# A minibinder for UPF0178 protein CA_C2825

The target was UPF0178 protein CA_C2825 from Clostridium acetobutylicum.

Target sequence: MKIYVDADACPVVSIVERVAQEMKIPVTLLCDTNHILNSTYSDIKIIGAGADAVDFALINLCHRGDVVVTQDYGVAAMALGKGAYAIHQSGKLYENDNIDRMLMERHIAKKARRASSKNHMKGPRKRTSEDDERFEAAFRRLIMRGKV

Starting binder sequence: MDLKLAYKLTLEMAREPDDQKFKEQSEAFIKMIREEIEKASPEEQKEMYDGLMDVFKEVEKEVGFDSDLLMITIYRLFKLF

Predicted structure:
């Protein structure tokens, strides 16, 4: 098992690294050329813009049984297609039985938004300690399932 | 498998604004790939998989992947292998 993180604007990198280090699981952080990450534990892979976008670089690296941390439903869908596990920074697991519906719902919502500008600022709220605890608990459970 | 055709069909889907036309294109493309997989050896299937990955990279490079419907199509294609 290896862990791959889409590290651009990812608020849970420190949680992922701490848990992975405790469990002796390798971590690779992927970011574009506009970000510089520092880590004493994780491998850092800087991805050039365009041809080798972080999304496809991450999917090329991950294999069956690996774990992908991402907020991008498209990346998550491709990871699930390869037999990897995928988790959102909120602690929500992406599943084969829900990913098609989630992408379709997002598509329909985008079309509805074009017809009406009633997006009530429902983007991510400011993170709290409860958000971090929820992610950590879900992430630990996911890793324990994958290791067994 | 005809990678030039796969590229053209993927590009057409990436540029298709009409959901019904997209659905028809997606279903036809998935059917074509499934039928080729059924005739292919494990080694040929690996070559098909790698070729499709290259096609998707090239289309993303040219126009980007800002389509949730295309992501669903790609997900379903990977599940065939």

All structures and effects on binding were computed rather than measured.

## F78R

Against the starting design, F78R was predicted to give a poorer binder. F78, in helix 4 of the binder, had rested against target G81. Glycine has no side chain and leaves its backbone open to a close-fitting nonpolar group, a role for which a long, charged arginine was probably ill suited. The mutant could not be placed reliably on the target, so this explanation rested on the old contact alone. The substitution was dropped.

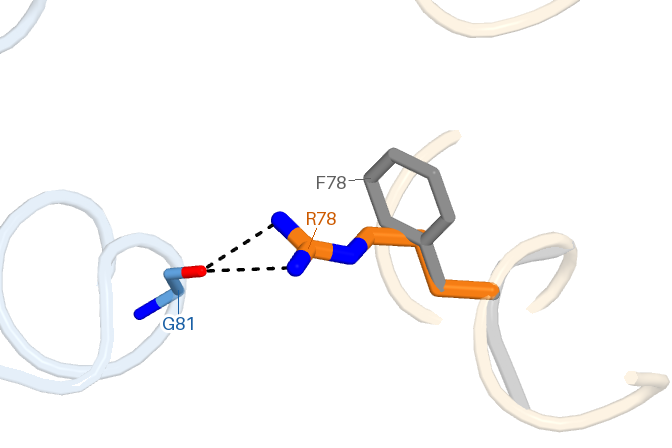
F78R near target G81, with the old binder laid onto the new pose, the old side chain in gray, the new one in orange and the target in blue. Each close-up shows one of several predicted models, with close polar atoms joined by dashes; the text goes by what most predictions agree on, which may be fewer bonds.

## E60Q

The E60Q mutant's predicted affinity for the target increased slightly. In binder helix 3, glutamate and glutamine both lay against target F56, while elsewhere binder D19 lost its hydrogen bond to target H107. Glutamine keeps the shape of glutamate without the charge, which may have been a small advantage near the acidic target D55, although no new contact accounted for the gain. This mutant became the working design.

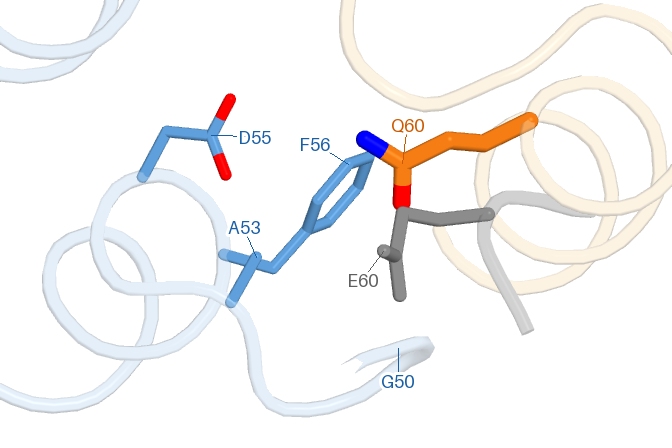
E60Q with target G50, A53, D55 and F56.

## F78Y

According to the structural model, F78Y left binding essentially unaffected. Tyrosine preserved the contact with target G81 and also reached target M78. Other contacts shifted in both directions: binder D19 regained its hydrogen bond to target H107, for example, while binder F22 parted from target M104. Adding a hydroxyl to the ring appeared to bring no net benefit, and the working design kept F78.

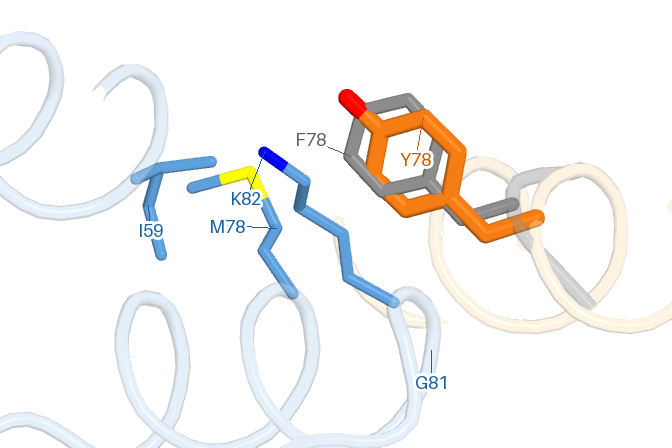
F78Y with target I59, M78, G81 and K82.

## F78L

Compared with the working design, F78L was predicted to make a far better binder. Where phenylalanine had touched only G81 on the target, leucine nestled against M78, G81 and K82. Binder M71 lost its contact with target G74.

A compact, branched side chain probably fitted this stretch of target helix better than a flat ring or a charged group. Tyrosine had also reached target M78 without benefit, which suggested that shape mattered more than that contact alone. F78L joined E60Q in the working design.

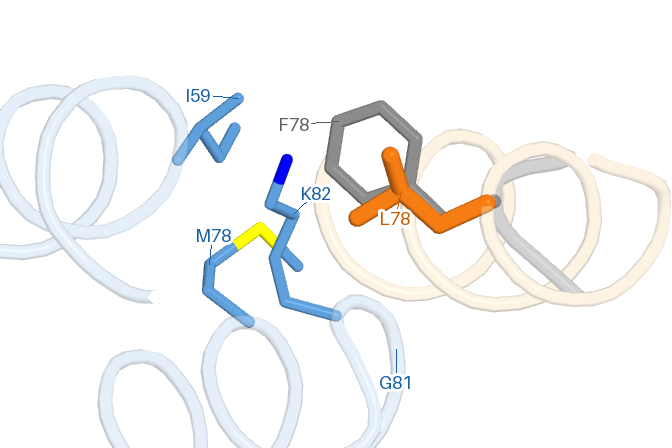
F78L with target I59, M78, G81 and K82.

## I74V

The computed affinity of the I74V mutant was maintained. Valine is a carbon shorter than isoleucine, yet from binder helix 4 it still met target F56 and M78, so the extra carbon seemed dispensable. Among the accompanying shifts, the binder's own F56 lost touch with target F56, and binder D66 exchanged a backbone hydrogen bond to target K110 for a salt bridge. I74 was retained.

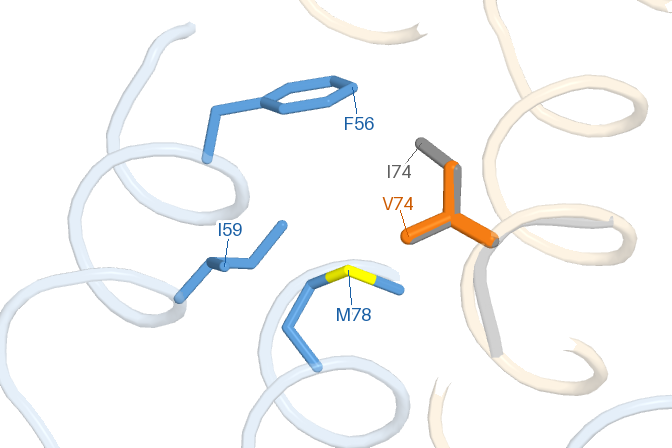
I74V with target F56, I59 and M78.

## T73I

In the model, T73I increased binding to the target. Neither threonine nor isoleucine at this position in binder helix 4 made a lasting contact with the target, so the contacts did not explain the result. Isoleucine is more hydrophobic and generally more comfortable in a helix, and it may have steadied the segment that carried much of the interface. T73I was carried forward with E60Q and F78L.

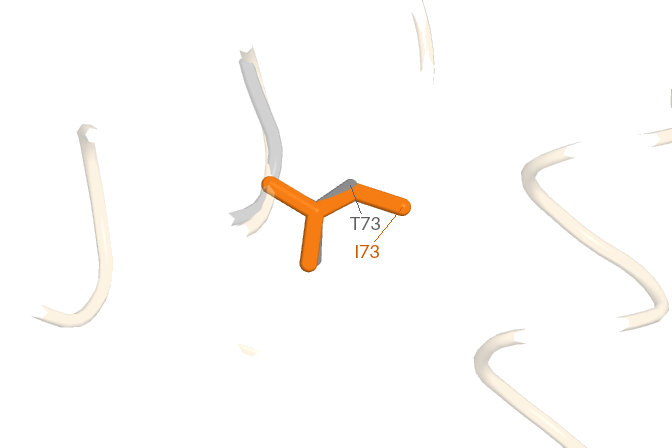
T73I, with no target residue close enough to be drawn.

## D19P

Relative to the working design, D19P was predicted to leave binding about the same. D19, in binder helix 2, had touched target I108 and formed a salt bridge with target K111. Proline kept the first contact and added target M104, but gave up the salt bridge, and the backbone of binder P17 also lost its hydrogen bond to target K111. Nonpolar contact may have offset the polar losses. The substitution was not kept.

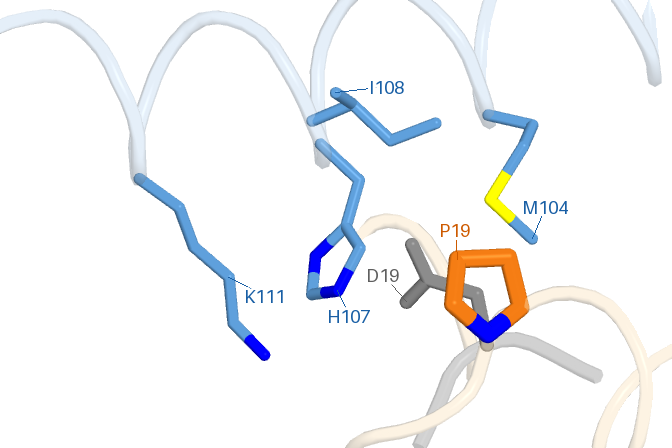
D19P with target M104, H107, I108 and K111.

## K79R

The K79R mutant's expected affinity held steady. Near the end of binder helix 4, lysine had donated a hydrogen bond to target N96, whereas arginine leaned against target G81 and N96 without that bond. Binder Y49 and L78 both lost contact with target K82. The bulkier positive side chain was apparently tolerated but offered no advantage, and K79 stayed.

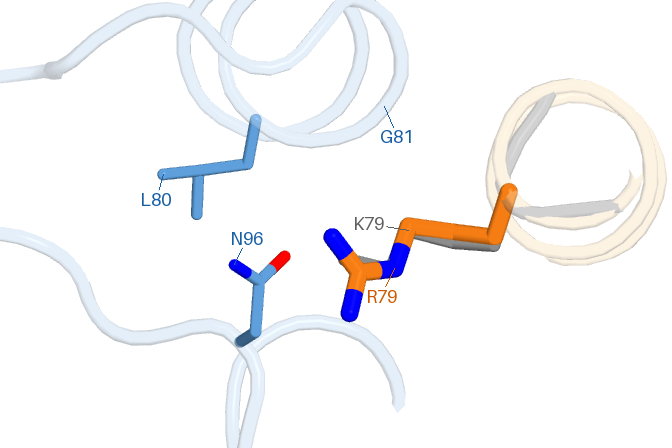
K79R with target L80, G81 and N96.

## D68Q

The structural model indicated that D68Q had little effect on binding. D68, in binder helix 4, had lain against target L103, R106 and H107, with salt bridges to target R106 and K110 and a hydrogen bond to the target H107 backbone. Glutamine kept only the packing against L103 and H107. Binder D66, however, formed its own salt bridge with target K110, which may have softened the loss. The working design retained D68.

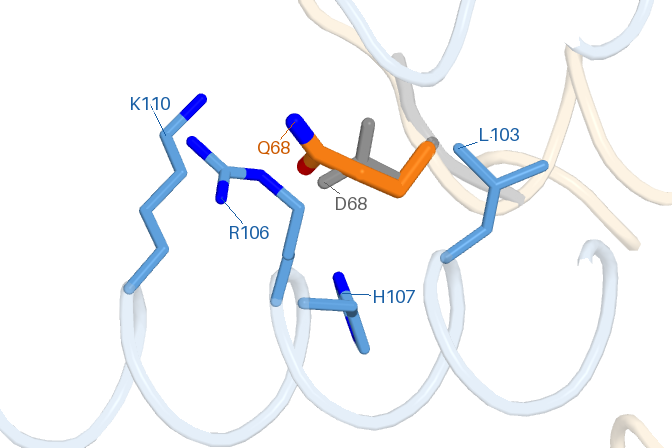
D68Q with target L103, R106, H107 and K110.

## D68N

Against the working design, D68N was predicted to yield a poorer binder. Asparagine hydrogen-bonded to target R106 and touched target R106 and H107, but lacked aspartate's salt bridges, its bond to the target backbone and its contact with target L103.

Binder D66 again paired with target K110, so that compensation could not by itself explain why glutamine had been tolerated. One reading was that the longer glutamine could do without the charge because it still reached target L103, whereas asparagine gave up both. D68 remained in place.

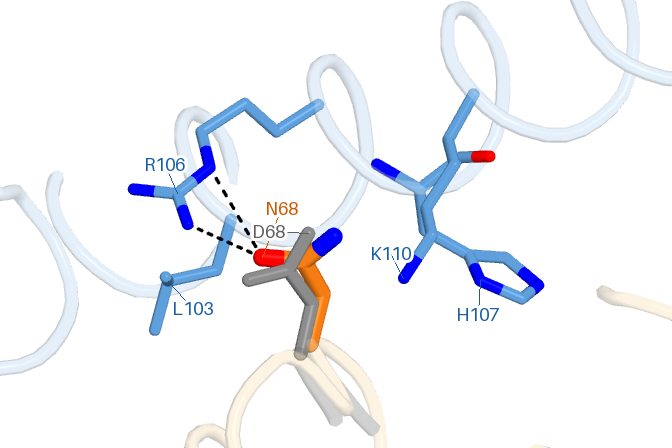
D68N with target L103, R106, H107 and K110.

## Q60E

Predicted affinity was maintained in the Q60E mutant, which restored the binder's original residue. Glutamate still met target F56 and also touched target D52, but its charge sat close to the like charges of target D52 and D55. New hydrogen bonds, from the binder F65 backbone to target R114 and from binder D66 to target H107, may have balanced the repulsion. Together with the slight earlier gain from E60Q, this implied at most a weak preference for a neutral residue. Q60 was kept.

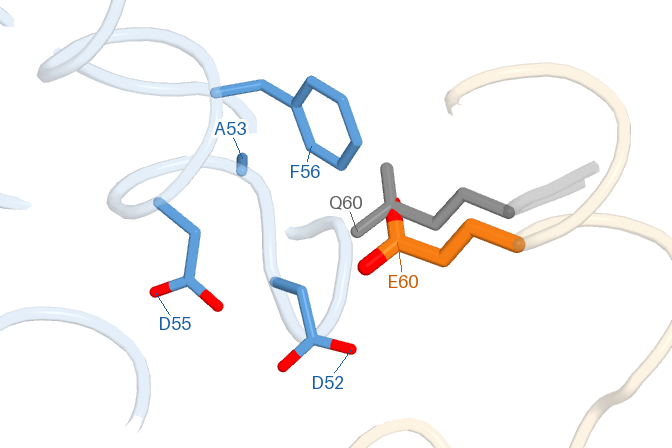
Q60E with target D52, A53, D55 and F56.

## Q60I

As modelled, Q60I left binding much as it was. Isoleucine preserved glutamine's contact with target F56 and extended to target M78, while contacts elsewhere were both made and broken, including the loss of the hydrogen bond between binder Y49 and target K82. The target's F56 ring seemed to accept quite different side chains as neighbors, with no clear reward for greater hydrophobicity. The substitution was set aside.

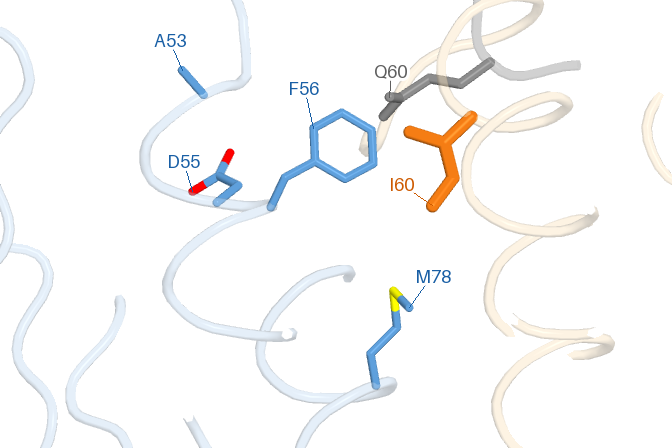
Q60I with target A53, D55, F56 and M78.

## D19E

D19E was predicted to give a binder on a par with the working design. Although the charge was conserved, the longer glutamate settled against target M104 and gave up aspartate's contact with target I108 and salt bridge with target K111. As with proline, losing that bridge carried no evident net cost, suggesting that it contributed little. D19 was retained.

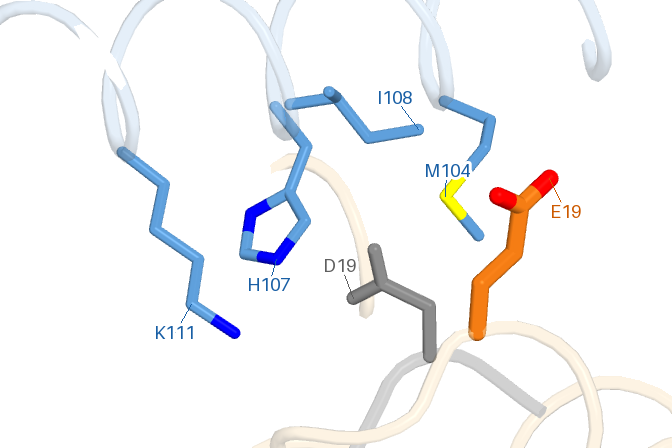
D19E with target M104, H107, I108 and K111.

## L69Y

The L69Y mutant's modelled affinity was essentially unchanged. In binder helix 4, tyrosine lay against target M104 and H107 just as leucine had, and binder K23 gained a contact with target M104. The site appeared to have room for a ring without needing one, and L69 stayed.

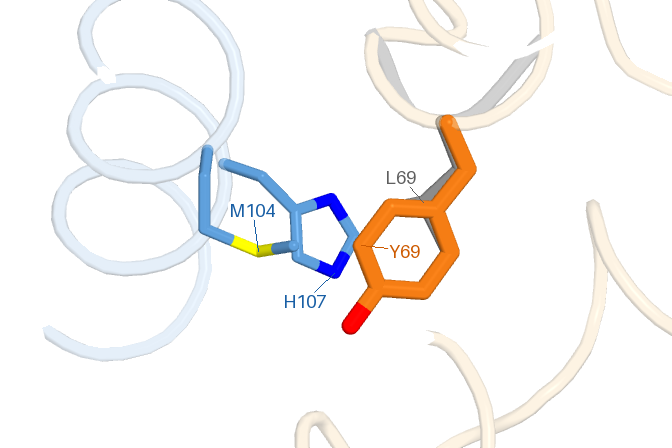
L69Y with target M104 and H107.

## The design with E60Q, T73I and F78L

The best design overall carried E60Q, T73I and F78L. It was predicted to bind far better than the starting design, and its interface was modelled with confidence.

Final binder sequence: MDLKLAYKLTLEMAREPDDQKFKEQSEAFIKMIREEIEKASPEEQKEMYDGLMDVFKEVQKEVGFDSDLLMIIIYRLLKLF

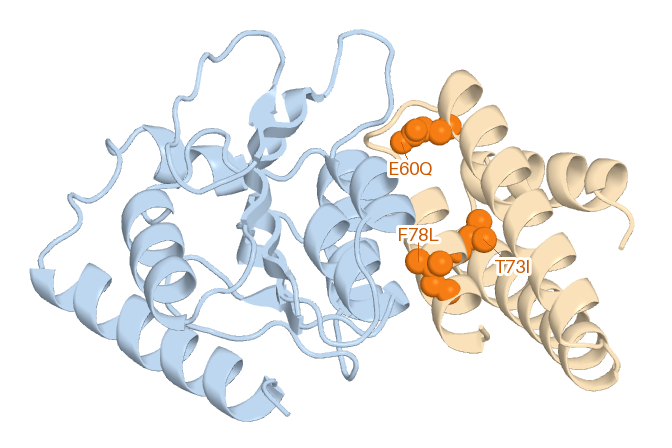
The whole final complex, with the target in pale blue, the binder in pale orange and the side chains introduced by E60Q, T73I and F78L as orange spheres.

## What the target wanted from a binder

The predictions favored an interface carried mainly by binder helix 4. Its M71, I74 and L78 covered the target surface formed by F56, I59, M78 and G81, while its L69 and I72 covered the stretch around target L103, M104 and H107. Binder Y75 lay against target A77, L80 and I99 and hydrogen-bonded to target N96, and binder R76 paired with target D100. Binder M71, I72, Y75 and R76 were never varied, so their roles were inferred from structure alone.

The clearest predicted preferences in the binder were for a compact aliphatic leucine at position 78 and for isoleucine over threonine at position 73, outside the direct contacts. Position 68 was suited by aspartate, facing target R106 and K110, or by glutamine, which still reached target L103. Position 60 accepted every side chain tried against target F56, with at most a slight lean toward a neutral one, and binder positions 19, 69, 74 and 79 tolerated their substitutions without gain. The predictions argued against asparagine at binder position 68 and arginine at position 78, where aromatic rings also fell well short of leucine.